Researcher: This site mixes greasy side chains with charged ones and with strand backbone that can take hydrogen bonds. A binder has to cover the first kind without leaving the others short of partners. Our target is a DUF1573 domain-containing protein from Lewinella sp. 4G2, possibly just one domain of it.

The target sequence is: MLFALLLTVISWSQQADLPVQWVGNKDVVLGTIPRGEDHTITYQFRNLTDGPLLIENVRTSCGCTSSDWEERPVAPDSFGSINVTYDSTKRGYFRKNVKVFFVGHRGGHRLSLSGFVE

The starting nanobody is: QVQLQESGGGLVQAGGSLRLSCAASGSTFSIYSMGWYRQAPGKQRELVAHSFTDGTEAYADSVKGRFTISRDNAKNTVYLQMNSLKPEDTAVYYCNALQRLSSDYGKAYWGQGTQVTVSS

Predicted complex (target, then binder):
Amino acid sequence: MLFALLLTVISWSQQADLPVQWVGNKDVVLGTIPRGEDHTITYQFRNLTDGPLLIENVRTSCGCTSSDWEERPVAPDSFGSINVTYDSTKRGYFRKNVKVFFVGHRGGHRLSLSGFVE
Amino acid sequence: QVQLQESGGGLVQAGGSLRLSCAASGSTFSIYSMGWYRQAPGKQRELVAHSFTDGTEAYADSVKGRFTISRDNAKNTVYLQMNSLKPEDTAVYYCNALQRLSSDYGKAYWGQGTQVTVSS
């Protein structure tokens, strides 16, 4: 009992140190989209830290997904944006993950987009 | 891949000054945004100052007017001049190099850190 509580406290402490609050849905569903047209989704976050926040990296799961994001620091309580574009060249269902990392902070933040290319 | 080595830390009295240096090797210095972060015991690592490749700078509000970042591309070195030091500035200071080659790529490189201790 005591040992299990200590383990859960350690886990929560690591997760509770998140630097941002994501605005809206992290898992975006595009529905049915036509083949060959790019689709761009904007993910926004609020900086919860008391200092400037830099995006370190935005990783996409394939070359069919690209991203564009704020290069400059996001001020405390201000909003940053990450634009994610899917090129929709392959027919069928898709689900693509995007992982966002902030300089000086542990862990990645998972975003997703999914849909069906006709 | 860049390698970073900090120097210039130490013990200083409140109101004093220190200059930190960070020497970069193993890669072209000019492609990196360079920065200084600090971490006090029990706290998260926080941005202190950052020098972007286009020459613009960013500072934490707590150090504006007291700290100045500068870079010398010929020496592959970034500096942090710290004036009017306070006990609250006590931390391990880390040099950071941030490489952005494309919109989908970024990687941060870190030095091993240098201790700064400000006594009252």

Modeller: All structures and binding effects here are computed, not measured. Numbering runs sequentially along each chain, with no antibody scheme. Initially, the binder's framework and CDR2 cover the target's Pro52, Leu54, Pro73 and Val103, while CDR3 lies along target strands around Glu56 and Ser67. Each step is compared with the template, the best design so far. I'll mark target residues as such; the rest are the binder's.

Researcher: Ser102 in CDR3 only grazes target Trp69. Which direction does predicted affinity move with Ser102→Tyr?

Modeller: Nowhere much, so the template stays. The tyrosine finds no lasting partner, and Ser103 loses a backbone hydrogen bond to target Ser67. The ring seems to have nothing useful to rest against.

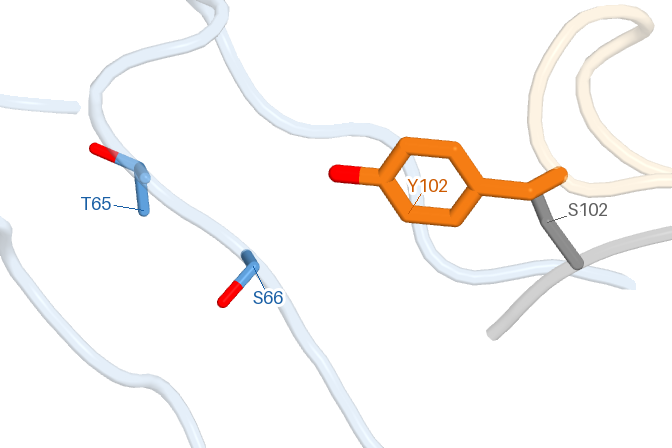
Ser102→Tyr near target Thr65 and Ser66, with the old side chain gray, the new one orange and target residues blue. Throughout, dashed lines are the polar contacts of just the one model drawn; a bond that most other predictions lack is treated as absent in the text.

Researcher: Next door, Ser103 hydrogen-bonds to target Ser67. Say whether Ser103→Asn hurts or helps binding.

Modeller: Neither, by the prediction, and serine stays. Asparagine keeps no steady contact, which suggests those bonds add little overall.

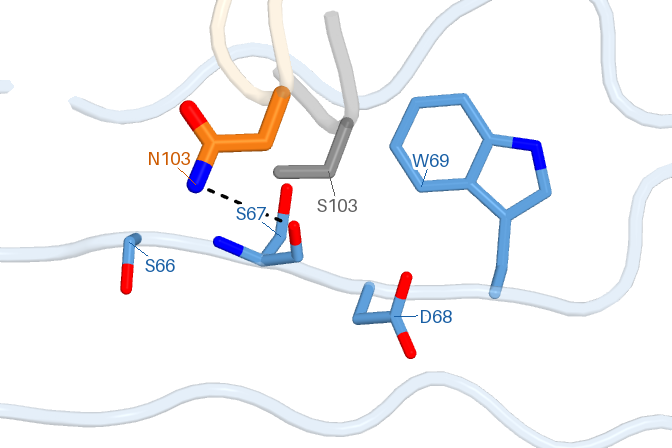
Ser103→Asn with target Ser66, Ser67, Asp68 and Trp69.

Researcher: Arg100, also in CDR3, bonds to the backbone of target Ile55 and Glu71 and leans on Glu71. Any binding penalty from Arg100→Leu/Ser103→Gly, which changes that same serine too?

Modeller: Yes, a predicted penalty, and the pair is dropped. The binder has no reliable placement, so there are no new contacts to read. Losing arginine's hydrogen-bond donors is a plausible cause, but this step can't separate the swaps.

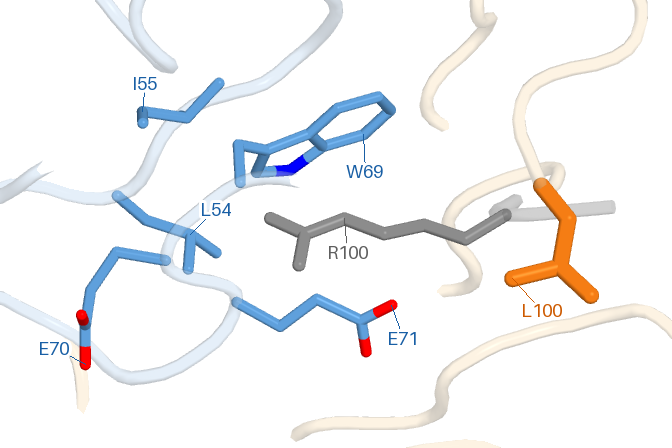
Arg100→Leu with target Ile55, Trp69 and Glu71.

Researcher: Farther along CDR3, the backbone of Gly106 bonds to target Asn57, while Ala108 sits against target Glu56 and bonds to it through its backbone. Which way does affinity go with Gly106→Glu/Ala108→Leu?

Modeller: Downward in the prediction, so neither is kept. The binding mode becomes uncertain. Both swaps add bulk where the main chain approaches the target, and either could prevent a close fit.

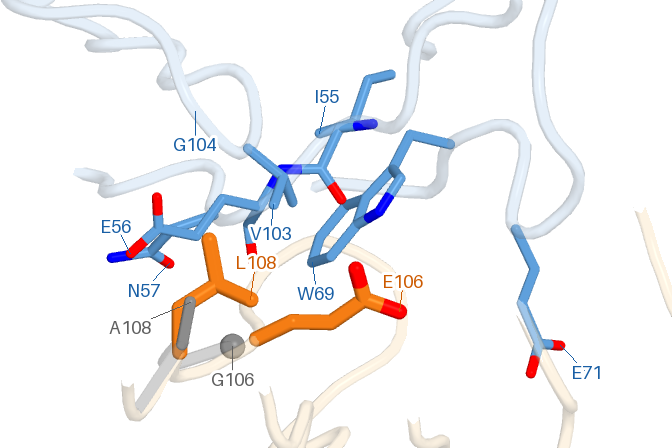
Gly106→Glu/Ala108→Leu laid onto the template's pose, with target Glu56, Asn57 and Glu71.

Researcher: Does Arg100→Leu alone, at the residue that reaches target Ile55 and Glu71, hurt or help?

Modeller: It hurts predicted binding, again leaving no dependable pose, and arginine stays. So this swap is harmful even with Ser103 intact. Leucine can neither donate side-chain hydrogen bonds to backbone carbonyls nor complement nearby acids, which probably explains it.

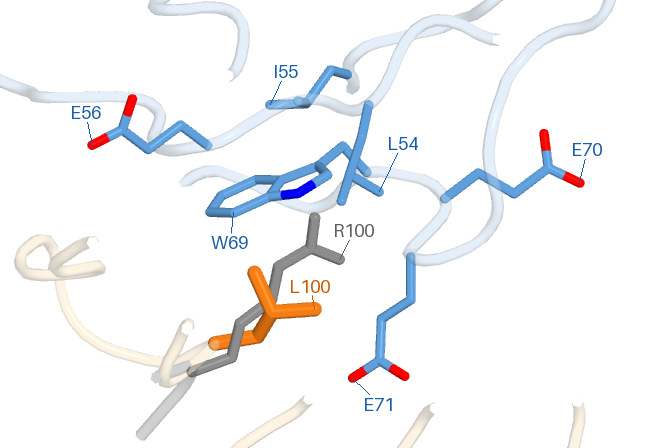
Arg100→Leu with target Ile55, Glu56, Glu70 and Glu71.

Researcher: Tyr59 in CDR2 just brushes target Pro52. Any penalty from Tyr59→Phe?

Modeller: None predicted, and no bonus either, so the template stands. Phenylalanine brushes the proline just as lightly. The hydroxyl apparently does little for the interface.

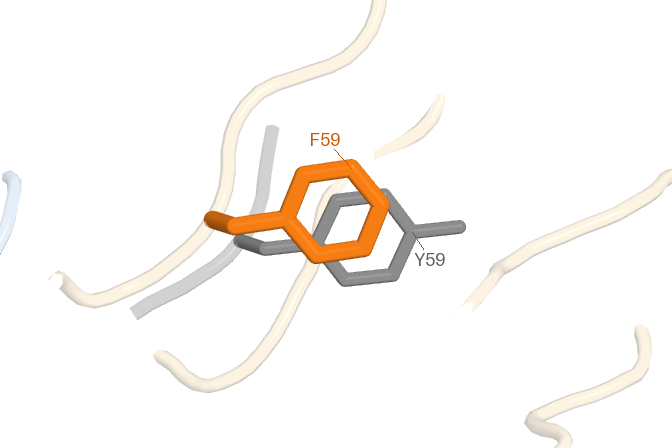
Tyr59→Phe, with no target residue close enough to be drawn.

Researcher: Where does affinity move with Gly106→Tyr, at the backbone link to target Asn57?

Modeller: Downward, as modelled, and we keep glycine. No trustworthy pose emerges. Glycine permits close approach and backbone angles that other residues find costly, and a large ring may take away either advantage.

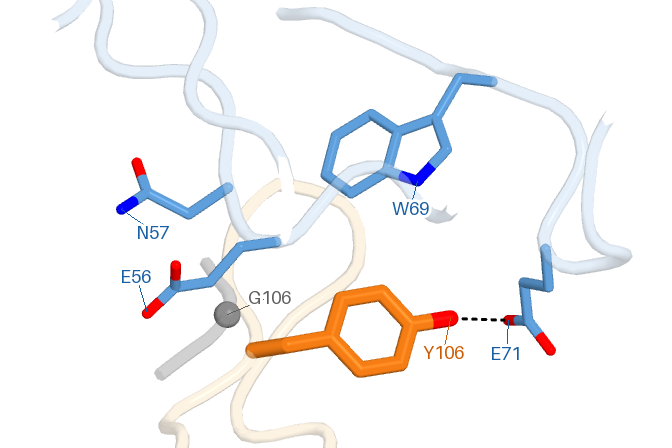
Gly106→Tyr with target Glu56, Asn57, Trp69 and Glu71.

Researcher: Leu98, early in CDR3, rests against target Glu56 and Val103. Does Leu98→Val help or hurt?

Modeller: It is predicted to hurt, so leucine remains. The complex has no well-defined arrangement. Valine is also hydrophobic, but it is shorter and branches next to the backbone, so it may not fill the same space.

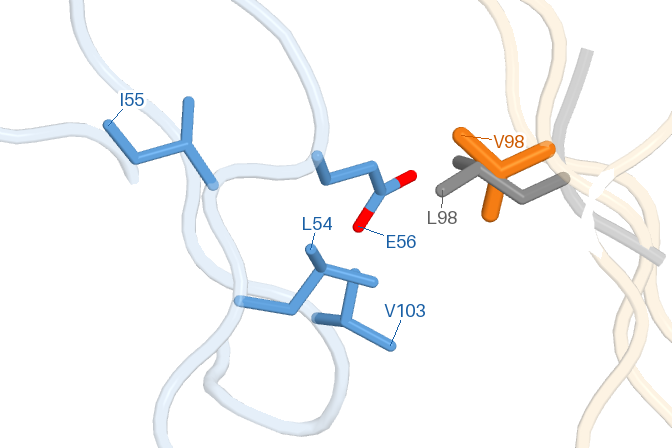
Leu98→Val with target Leu54, Glu56 and Val103.

Researcher: Any penalty from Gly106→Glu by itself, again opposite target Asn57?

Modeller: Yes, a computed penalty, with no settled pose, and it is discarded. It does harm without the leucine at 108, whose own effect remains unknown. Repulsion from the target's acids may contribute, but neutral tyrosine also loses, so giving up glycine is the simpler explanation.

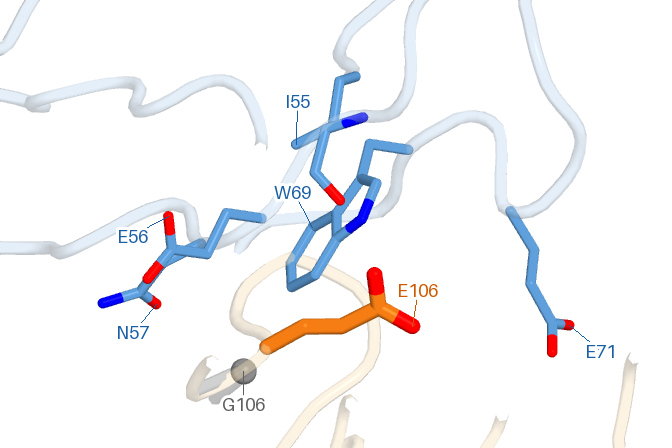
Gly106→Glu laid onto the template's pose, with target Glu56, Asn57 and Glu71.

Researcher: Back to Ser102 and its faint touch on target Trp69. Which direction does affinity take with Ser102→Gly?

Modeller: Upward, in the prediction, and this becomes the template. Glycine has no steady contact itself, but its neighbours rearrange. Arg100 gains a bond to the backbone of target Glu56, and Tyr105 gains one to target Glu71. Arg100 stops leaning on that Glu71, and the backbone bonds from Ser103 to target Ser67 and Gly106 to target Asn57 go. Since tyrosine here changes little, I infer that glycine's freedom lets the loop settle differently.

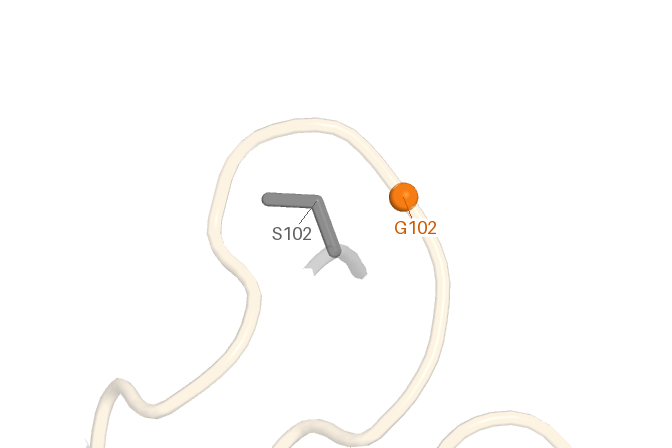
Ser102→Gly, with the old binder laid onto the new pose and no target residue close enough to be drawn.

Researcher: Leu98 now rests on target Glu56, while Tyr105 lies against target Trp69 and bonds to target Glu71. Say whether Leu98→Phe/Tyr105→Leu hurts or helps.

Modeller: It hurts predicted binding badly, and both swaps are dropped. No credible pose remains. Phenylalanine might crowd position 98, and leucine at 105 lacks both ring and hydroxyl, but I can't apportion the blame.

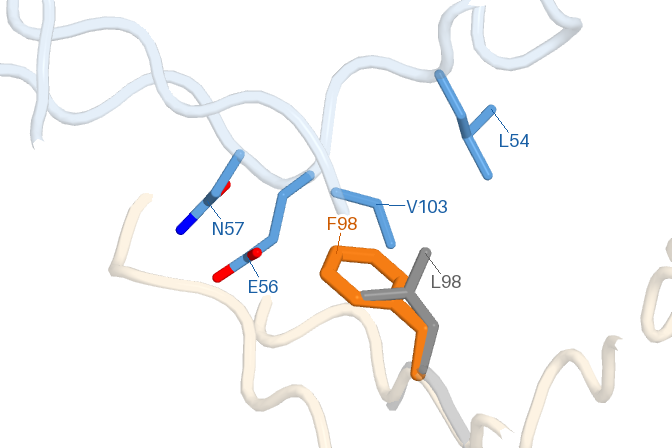
Leu98→Phe laid onto the template's pose, with target Leu54, Glu56, Asn57 and Val103.

Researcher: Ala108 sits against target Glu56. Any penalty from Ala108→Ser?

Modeller: None; it's a predicted bonus, and Ser108 joins the template. The serine hydrogen-bonds to that glutamate, and a hydroxyl probably suits a carboxylate better than a bare methyl does, at little cost in size. In the framework, Gln44 loses a bond to the backbone of target Asp17, while Glu46 no longer lies near the like charge of target Asp50, which may also help.

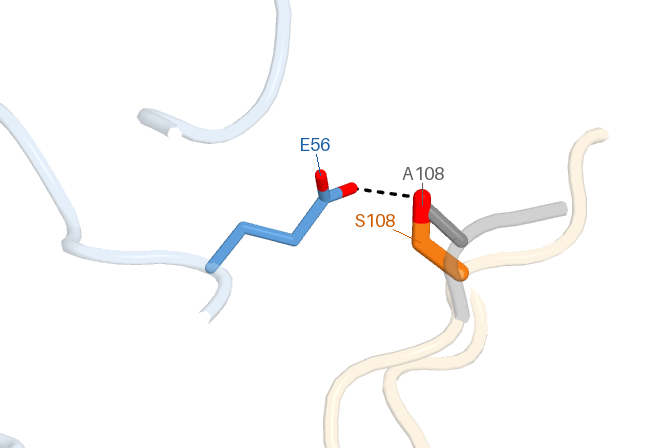
Ala108→Ser with target Glu56.

Researcher: Tyr105 now bonds through its backbone to target Asn57, besides engaging target Trp69 and Glu71. Lys107 has no regular partner. Which way does affinity move with Tyr105→Glu/Lys107→Arg?

Modeller: Downward, according to the prediction, so the template holds. Glu105 makes no lasting contact, and Arg107 only skims target Glu56. Gly106 and Ser108 gain backbone bonds to target Asn57 and Glu56 respectively, while Arg100 loses its bond to the backbone of that Glu56. The missing tyrosine is my suspect, though the pair doesn't isolate it.

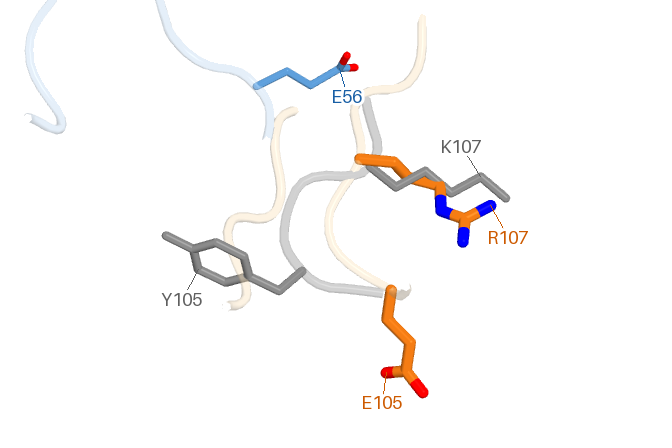
Tyr105→Glu/Lys107→Arg near target Glu56, with the old binder laid onto the new pose.

Researcher: Thr56 in CDR2 bonds to target Arg72, and Ser108 to target Glu56. Does Thr56→Pro/Ser108→Gln hurt or help?

Modeller: It hurts severely in the model, and neither is carried forward. The binder's placement becomes unreliable. Proline removes a hydroxyl and constrains the backbone, while glutamine may be too long for serine's spot. Either could be responsible.

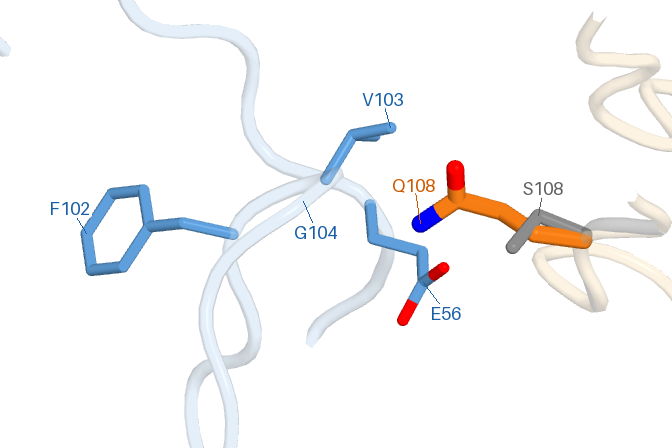
Ser108→Gln laid onto the template's pose, with target Glu56, Phe102, Val103 and Gly104.

Researcher: Any penalty from Tyr105→Glu alone, where the tyrosine meets target Asn57, Trp69 and Glu71?

Modeller: Yes, a predicted one, so tyrosine stays. Glutamate again holds on to nothing. Arg100 comes to rest on target Trp69 but loses its bonds to the backbone of target Ile55 and Glu56. Trading an aromatic hydrogen-bond donor for a negative charge near target Glu71 is probably enough to explain the loss.

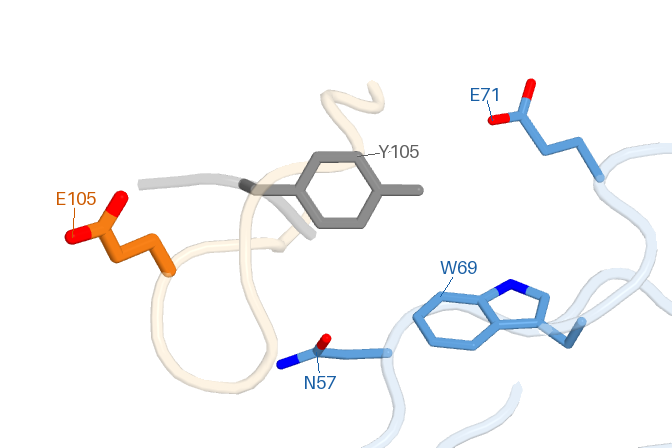
Tyr105→Glu with target Asn57, Trp69 and Glu71.

Researcher: Phe29 in CDR1 has no steady contact. Neither does Asp104 in this template, although it originally met target Ser66 and Ser67. Where does affinity go with Phe29→Ser/Asp104→Gly?

Modeller: Sharply upward, as predicted, and both swaps enter the template. Ser29 has no steady contact either, but Gly104 makes a backbone bond to target Asn57, and the pose shifts. Tyr32 now meets target Glu71, and Leu47 and Phe52 meet target Leu54. Leu47 leaves target Pro73, Ala60 leaves target Pro52, and Leu98 leaves target Glu56. Removing a negative charge and loosening CDR3 could suit this acidic surface, but neither swap appears alone, so the credit belongs to the pair.

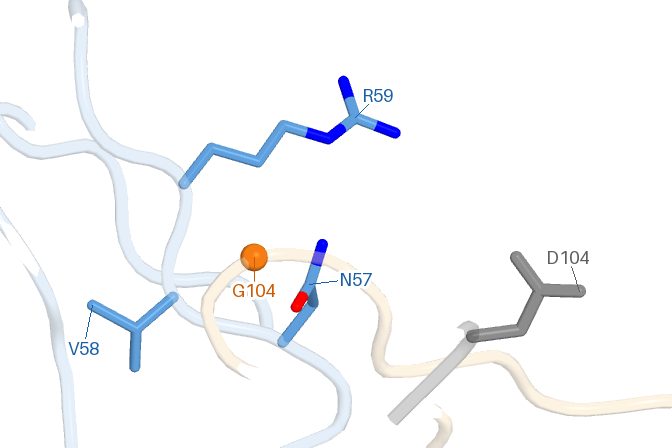
Asp104→Gly with target Asn57, Val58 and Arg59, the old binder laid onto the new pose.

Researcher: In this pose, the backbone of Gly106 bonds to target Asn57. Say whether Gly106→Phe hurts or helps.

Modeller: It hurts predicted binding heavily, and glycine is retained. Phe106 does make a main-chain bond with target Glu56 and lies against target Glu71. Tyr105 also gains contact with target Asn57, and Gln44 with target Asp17. But Arg100 loses its salt bridge to target Asp68 and its bond to the backbone of target Ser67, and Phe52 leaves target Arg72. The ring seems to win local contacts by disturbing more valuable ones.

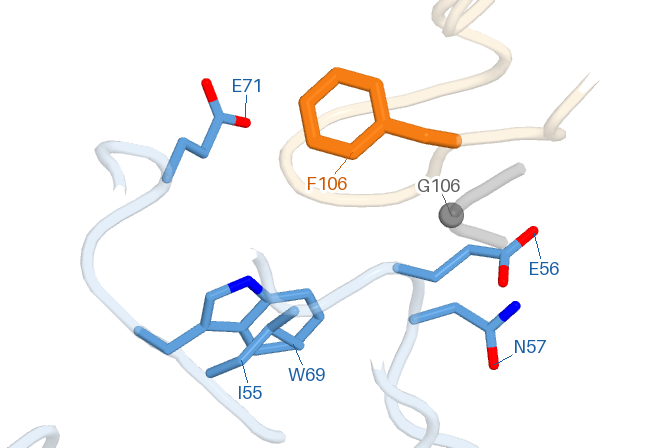
Gly106→Phe with target Glu56, Asn57, Trp69 and Glu71.

Researcher: Ser103 now touches target Ser66 and bonds to target Ser67. Any penalty from Ser103→Asn in this setting?

Modeller: None predicted, and no bonus, so the template is unchanged. Asparagine again lacks a steady partner. Arg100 loses its links to target Ser67 and Asp68, and Gly104 its bond to target Asn57, while Tyr105 gains contact with target Asn57 and Arg59 and bonds to the backbone of target Thr60. These changes may offset each other. Arg100 loses the same links with Phe106, so that loss alone probably doesn't explain the phenylalanine's large penalty.

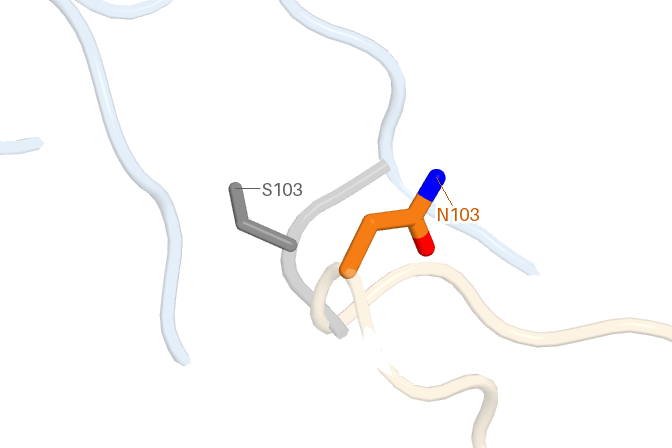
Ser103→Asn, with the old binder laid onto the new pose and no target residue close enough to be drawn.

Researcher: Which design comes out best overall?

Modeller: The one carrying Phe29→Ser/Ser102→Gly/Asp104→Gly/Ala108→Ser. It is predicted to bind far better than the start, and its modelled interface is a confident one.

Its sequence is: QVQLQESGGGLVQAGGSLRLSCAASGSTSSIYSMGWYRQAPGKQRELVAHSFTDGTEAYADSVKGRFTISRDNAKNTVYLQMNSLKPEDTAVYYCNALQRLGSGYGKSYWGQGTQVTVSS

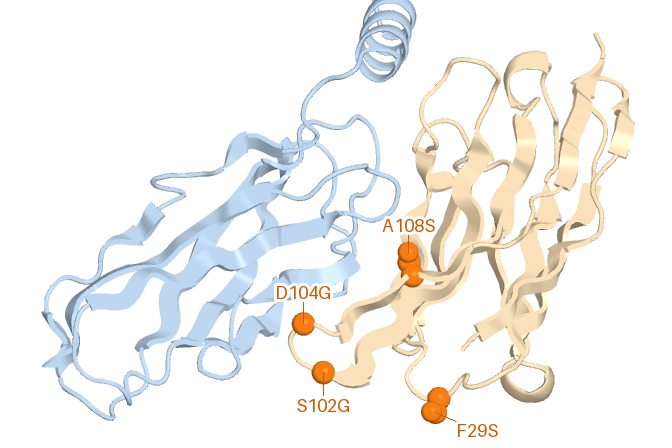
The whole final complex, with the target pale blue, the binder pale orange and side chains that differ from the start as orange spheres.

Researcher: So what does this target want from a binder?

Modeller: The predictions favor hydrophobic cover beside a flexible, hydrogen-bonding CDR3. Leu47, His50, Phe52 and Ala58 cover the patch formed by target Pro52, Leu54 and Pro73, while Tyr37, Leu98 and Trp110 meet target Val103. Of these, only Leu98 is varied, and it fares better than valine.

In CDR3, they favor arginine at 100, which ends up pairing with target Asp68 and Glu71 and bonding to the backbone of target Ser67 and Trp69. They favor glycine at 102 and a small hydroxyl at 108, facing target Glu56. Gly104, Tyr105 and Gly106 all offer their backbone to target Asn57, though the evidence for Gly104 is shared with Ser29. Positions 59 and 103 tolerate the modest swaps tried singly.

The changes to avoid, on these predictions, are leucine in place of Arg100, an acid in place of Tyr105, and an acid or aromatic ring in place of Gly106, where every replacement tried lowers predicted binding.